# Fitting a minibinder to a NUDIX domain-containing protein

How can a small helical protein cover greasy side chains, pair with arginines and satisfy exposed backbone groups all at once? That is the problem posed by a patch of strands and loops on a NUDIX domain-containing protein from unclassified Caldilineaceae. All structures and outcomes here are computed predictions, untested by experiment.

Target sequence: MARLRYVTGGGVVVCMDQVVLLDRPSRQEIRLPKGHVEPGEEPEVAARRETAEETGFADLRLLAGLGVQTVKFEYLNKRVRRTEHWFLYQLGSAVRQGRPPEDERQFRTMWRPWALARDLLTFEAERRILAEAILVWRKLQARA

Starting binder, 90 residues: GISEEQLDAVSVAGSVLFQKVAELEREAARAGSRSRRVGRRRLRRLARENFGAQLANLRRQFGPVSPADVARLFRLFLSVLGRNLRRAAQ

Computed backbone of the complex, before any changes:
Amino acid sequence: MARLRYVTGGGVVVCMDQVVLLDRPSRQEIRLPKGHVEPGEEPEVAARRETAEETGFADLRLLAGLGVQTVKFEYLNKRVRRTEHWFLYQLGSAVRQGRPPEDERQFRTMWRPWALARDLLTFEAERRILAEAILVWRKLQARA
Amino acid sequence: GISEEQLDAVSVAGSVLFQKVAELEREAARAGSRSRRVGRRRLRRLARENFGAQLANLRRQFGPVSPADVARLFRLFLSVLGRNLRRAAQ
């Protein structure tokens, strides 16, 4: 059985008590923005780029790294190991840039309070990332 | 009518403006400025400008927006901003 490894960068974007999610009706999934780290690209750069491409929100202030998560699964007779780098961003502007056509067709953005957002996420791995993001966010707000 | 995506876009725009106002007030306080609060006239101008930018963006994404829907979206925008301002005052 073949093995496949790749790396992704993803973002949790907050504004006040809300986070942005991606609704993908074609797969009946609700997800955080995430995509492949390209050759030579740093994970935070990929997270920022993929977040902007998928949500249209490009004015993002990095607040913190949220760590690295490994996800393992089988797909098309391959054993996949995906290394996910996650970052917490504060939204700077609500005005969205244009999105690539395939992202615009696939994803609808929605803003939800983070408790509800965690419950809406399809995948447990992403629920864990959002739970970490909430804790980090609260610590940062308490210091401000 | 107005879609859920349009409602979300306007709601988050109200929240972002509140964040900007809060940051401006914190910066003024740190600088020792005599006027630390964003006054009503400046707030109204910021609201019109930020809602206007978001409305232009919505027209680009979803096409024309009727005057009645503009009014409804603006009231939502102001409602979100006002709610956050009232909560911050407590």

The binder's first helix lays V12, V16, F18 and Q19 across target C15, M16, L91, A94 and W111, while its E4 and D8 pair with target R112. From the second helix, Q54, N57 and Q61 meet target loop residues A94, V95 and R96. Every substitution is made in the working design, the best binder so far.

## Round 1: S15→M

Does S15→M improve, impair or maintain binding? It is predicted to maintain it, and is not adopted.

On the first helix, serine only grazes target C15 and M16. Methionine rests against target M16 and Q18, and binder N84 also reaches M16. The binder loses its E4 salt bridge and Q19's hydrogen bond to target L91, which may offset the added packing.

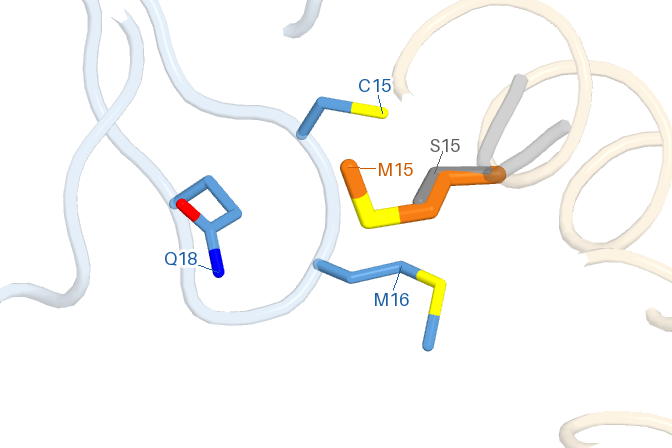
S15→M beside target C15, M16 and Q18, with the old side chain gray, the new one orange and target residues blue. Each close-up shows one of several predicted models, with close polar atoms joined by dashes; a bond that most other predictions lack is treated as absent in the text.

## Round 2: V12→M

V12→M: keep or toss, binding-wise? Either, as predicted binding is about the same. Valine stays.

Both side chains sit against target C15 and W111, suggesting that this first-helix position has room for a longer nonpolar group. Binder V16 and Q19 gain contacts with target S93 and Q90, but both salt bridges to target R112 disappear, as does binder D8's hydrogen bond.

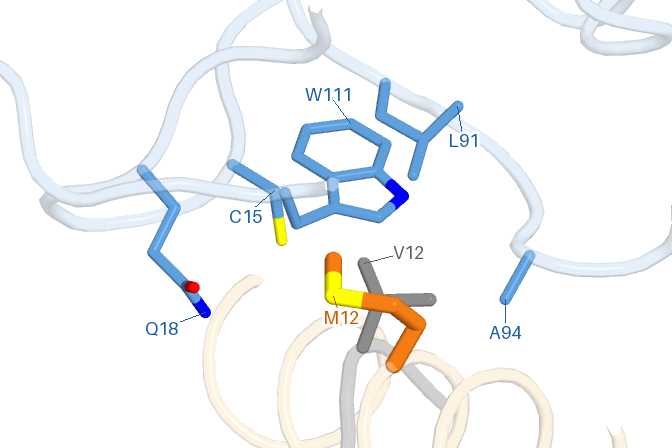
V12→M among target C15, Q18, L91, A94 and W111.

## Round 3: D8→N and Q54→R

Does the variant with D8→N and Q54→R hold the target more tightly? Seemingly not; its predicted grip loosens sharply.

Binder D8 pairs with target R112 and bonds to the W111 backbone, while binder Q54 bonds to the target's A94 backbone. The variant cannot be placed reliably. Removing a negative charge and adding a positive one may suit this arginine-rich site poorly.

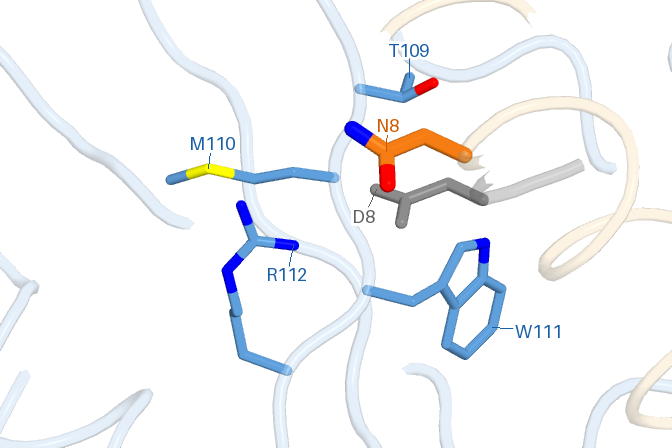
D8→N, overlaid on the earlier pose, near target T109, M110, W111 and R112.

## Round 4: Q19→R and Q54→R

Would you expect Q19→R with Q54→R to improve, impair or maintain binding? The prediction is a severe impairment.

Both glutamines hydrogen-bond to the target backbone, Q19 at M16 and L91, and Q54 at A94. With bulkier, charged arginines, no trustworthy arrangement emerges. Q54→R is shared with the previous round, but is not isolated in either.

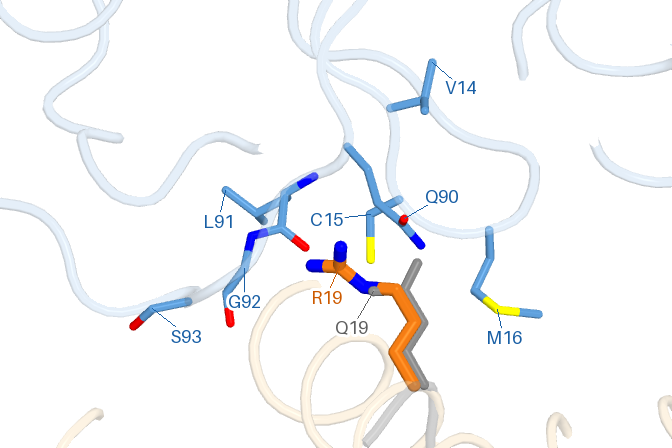
Q19→R, overlaid on the earlier pose, near target M16, Q90 and L91.

## Round 5: D8→L, S15→I and F62→Q

D8→L, S15→I and F62→Q: keep or toss? Toss; modelled binding is far worse.

Leucine cannot reproduce D8's polar bonds to target W111 and R112. Binder S15 and second-helix F62 start with only glancing contacts, the latter with target R96. The new contacts are too uncertain to single out a cause.

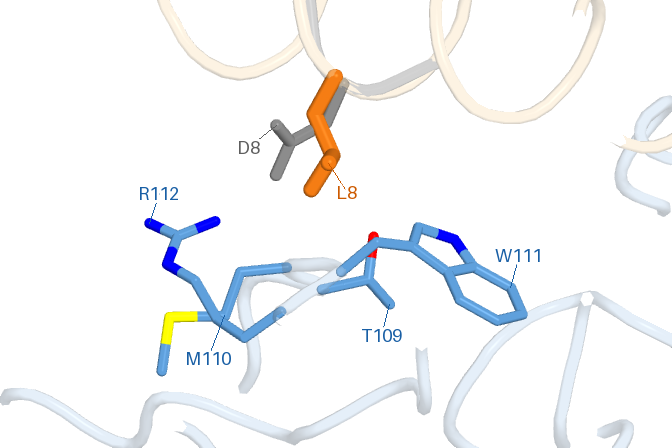
D8→L, overlaid on the earlier pose, beside target T109 through R112.

## Round 6: E5→D, N57→W and N84→R

Do E5→D, N57→W and N84→R tighten the binder's hold? Seemingly not; the computed hold is much weaker.

Each helix carries one substitution. Beforehand, binder E5 skims target R108 and T109, binder N57 leans on V95, and binder N84 brushes M16. Afterward, the binder has no dependable placement. A shortened acid, a bulky ring or an added positive charge could each contribute.

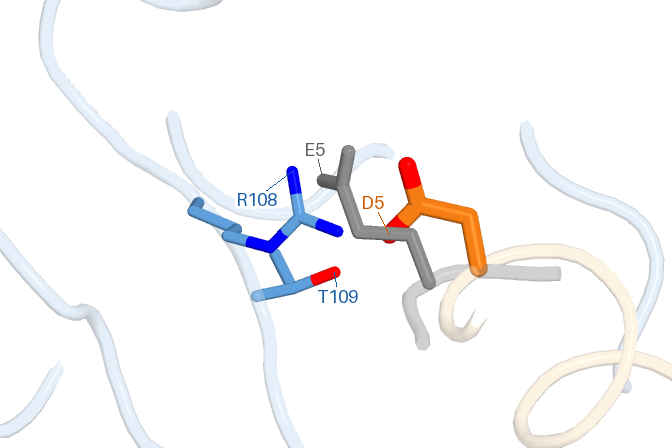
E5→D beside target R108 and T109.

## Round 7: E4→L and N57→D

Is binding improved, impaired or maintained by E4→L with N57→D? Likely maintained, by prediction, so the starting binder remains the working design.

On the first helix, leucine gives up the salt bridge to target R112. Binder D57 still packs against target V95 and adds a hydrogen bond to the R96 backbone, while binder V16 and Q54 lose contacts with target A94. Gains and losses may cancel.

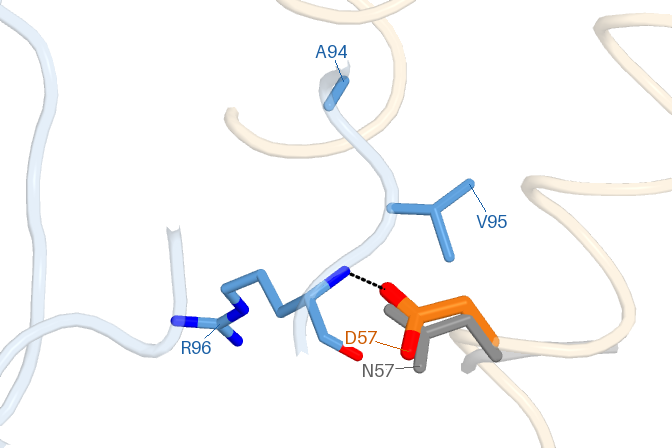
N57→D beside target A94, V95 and R96.

## Round 8: S15→E and F18→Y

Keep or toss S15→E with F18→Y? Toss; predicted binding worsens greatly.

Both first-helix positions face target M16, which S15 grazes and F18 packs against. The variant finds no convincing fit. A charge and a hydroxyl may be costly to bury beside that nonpolar side chain.

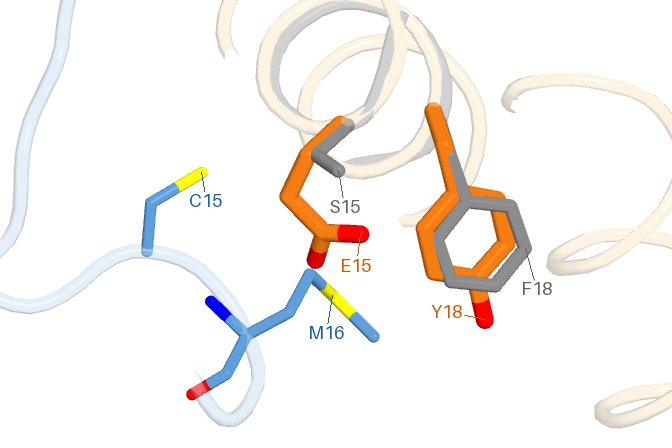
S15→E and F18→Y, overlaid on the earlier pose, beside target C15 and M16.

## Round 9: E4→D

Does the E4→D variant cling more tightly? Seemingly not; its modelled grip stays similar, and glutamate remains.

The shorter acid loses its salt bridge to target R112. Together with round 7, this suggests that the bridge is dispensable, perhaps because binder D8 already pairs with that arginine.

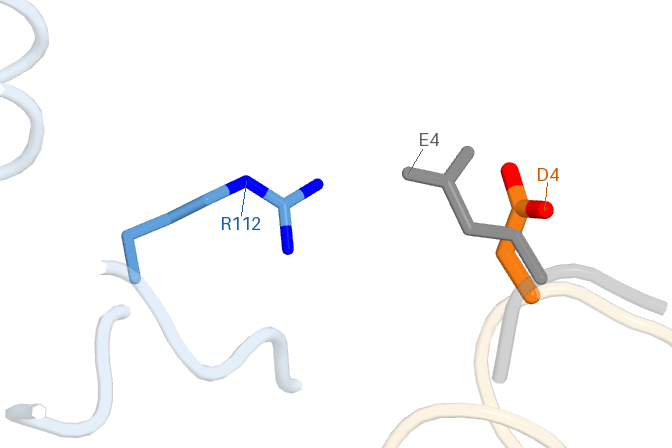
E4→D beside target R112.

## Round 10: A9→E and S15→M

Do A9→E and S15→M improve, impair or maintain binding? They are predicted to improve it, and both enter the working design.

On the first helix, A9 has no lasting contact, whereas glutamate lies against target R96 and forms a salt bridge with it. Binder M15 again covers target M16 and Q18, and binder Q19 again loses its bond to L91. Since S15→M alone makes little difference, the new charge pair probably supplies the gain, though it may need methionine alongside.

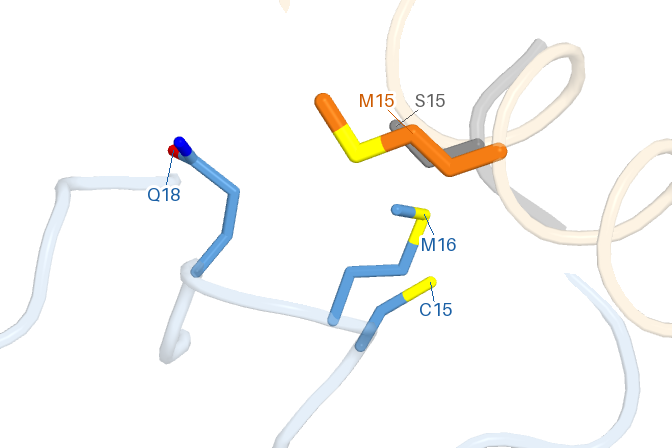
S15→M beside target C15, M16 and Q18.

## Round 11: A53→G

A53→G: keep or toss? Toss; computed binding worsens.

Either residue only skims target V95, so local contacts do not explain the result. Glycine may destabilize the second helix. Farther away, binder E5 loses the bonds it now makes to target R96 and T109, and binder D8 loses its packing against W111.

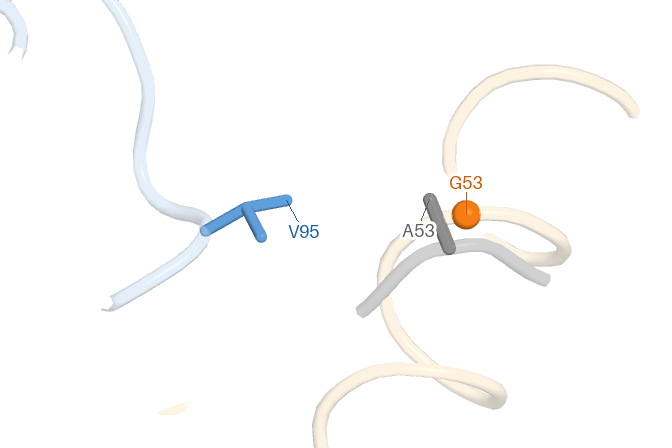
A53→G beside target V95.

## Round 12: F62→Y

Does the F62→Y variant hold on more tightly? Seemingly yes; predicted binding improves, and tyrosine joins the working design.

Phenylalanine hardly reaches target R96. Tyrosine keeps the ring and adds a hydroxyl, and its new hydrogen bond to that arginine plausibly explains the gain. Binder E5 also settles against target R108.

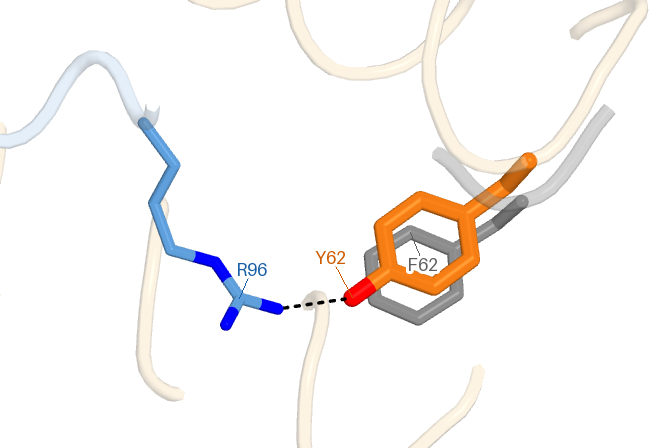
F62→Y beside target R96.

## Round 13: V12→I, A13→E and N57→D

Should V12→I, A13→E and N57→D improve, impair or maintain binding? They are expected to impair it badly.

In the working design, V12 meets target C15 and W111, A13 lies near target A94, and N57 contacts target V95 and R96. The variant's placement is unreliable. N57→D is tolerated in round 7, which hints at crowding or buried charge on the first helix, although the surrounding binder has since changed.

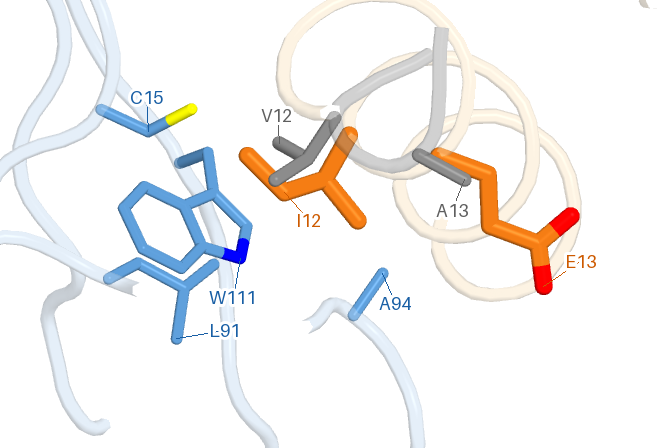
V12→I and A13→E near target C15, L91, A94 and W111.

## Round 14: Q19→L, A53→R and N57→S

Q19→L, A53→R and N57→S: keep or toss? Keep; modelled binding improves, and all three carry forward.

By now binder Q19 only packs against target M16, a job that suits nonpolar leucine. Binder R53, like alanine, merely grazes target V95. Binder S57 retains the V95 contact and trades packing against target R96 for a hydrogen bond to its backbone. The gain cannot be assigned to any one substitution.

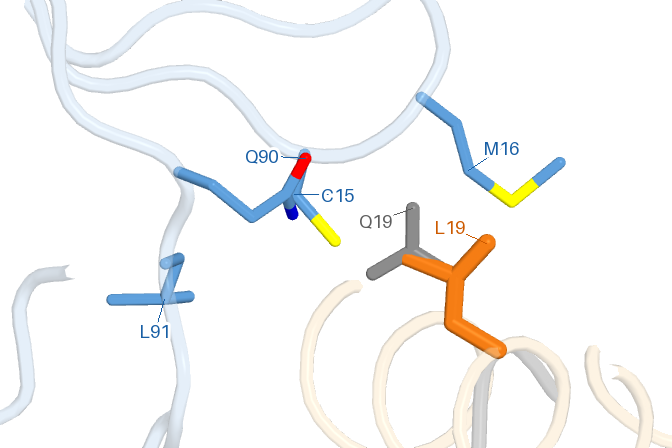
Q19→L among target C15, M16, Q90 and L91.

## Round 15: Q54→M

Does Q54→M give a firmer grip? Seemingly not; the predicted grip loosens, and glutamine stays.

Binder Q54 now packs against target A94 and V95 and hydrogen-bonds to the backbone of both. Methionine retains only the A94 packing, suggesting that the amide matters. Binder E5 also loses contacts with target R96, R108 and T109.

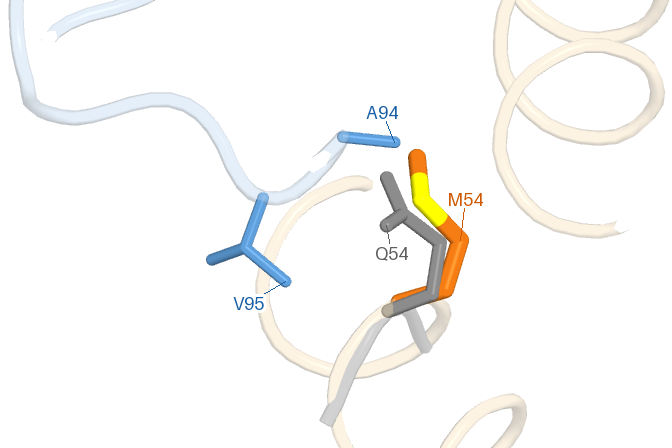
Q54→M beside target A94 and V95.

## Round 16: V16→L

Does V16→L improve, impair or maintain binding? It is expected to maintain it, so valine stays.

On the first helix, valine touches target L91, while leucine also reaches C15, G92, S93 and A94. The broader contact brings no clear benefit, for reasons the contacts do not reveal.

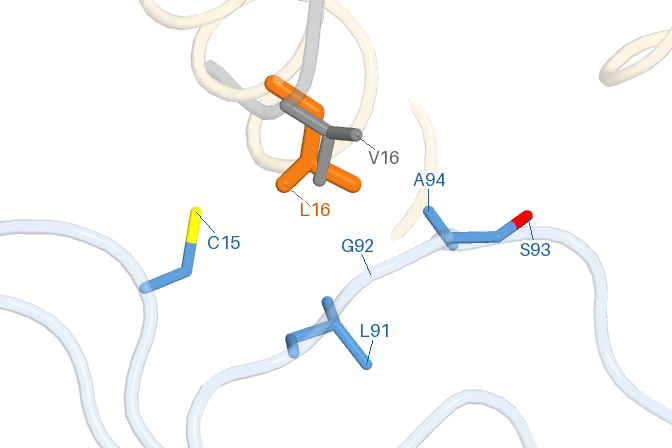
V16→L among target C15 and L91 through A94.

## What this target wants from a binder

The best design comes from round 14 and carries A9→E, S15→M, Q19→L, A53→R, N57→S and F62→Y. It is predicted to bind far better than the start, with a confidently modelled interface.

Final sequence: GISEEQLDEVSVAGMVLFLKVAELEREAARAGSRSRRVGRRRLRRLARENFGRQLASLRRQYGPVSPADVARLFRLFLSVLGRNLRRAAQ

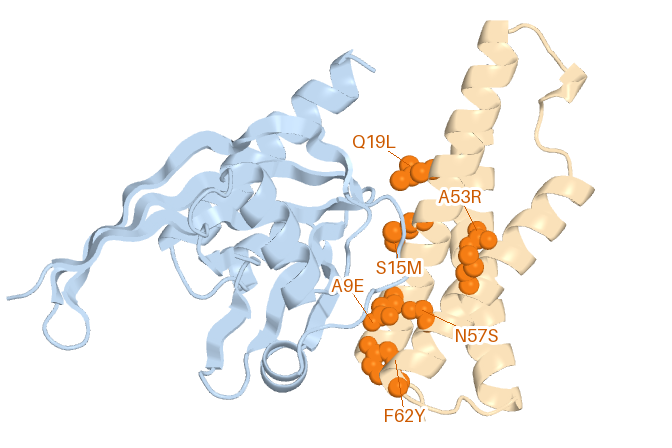
The final complex, with the target pale blue, the binder pale orange and the substituted side chains as orange spheres.

The predictions favor a nonpolar face at binder positions 12, 15, 16, 18 and 19, covering target C15, M16, L91, A94 and W111. They also favor polar partners for the target's arginines: binder D8 for R112, and the acids E5 and E9 with hydrogen-bonding Q61 and Y62 for R96. An amide at binder position 54 and a small polar side chain at 57 suit the backbone of the target's A94–R96 loop.

The salt bridge from binder position 4 appears optional, and larger side chains at 12 or 16 bring no predicted gain. The predictions disfavor glycine at 53 and methionine at 54. Less certainly, because the evidence comes from combined substitutions, they warn against removing the acid at 8 or placing charges at 13, 15, 19 or 54.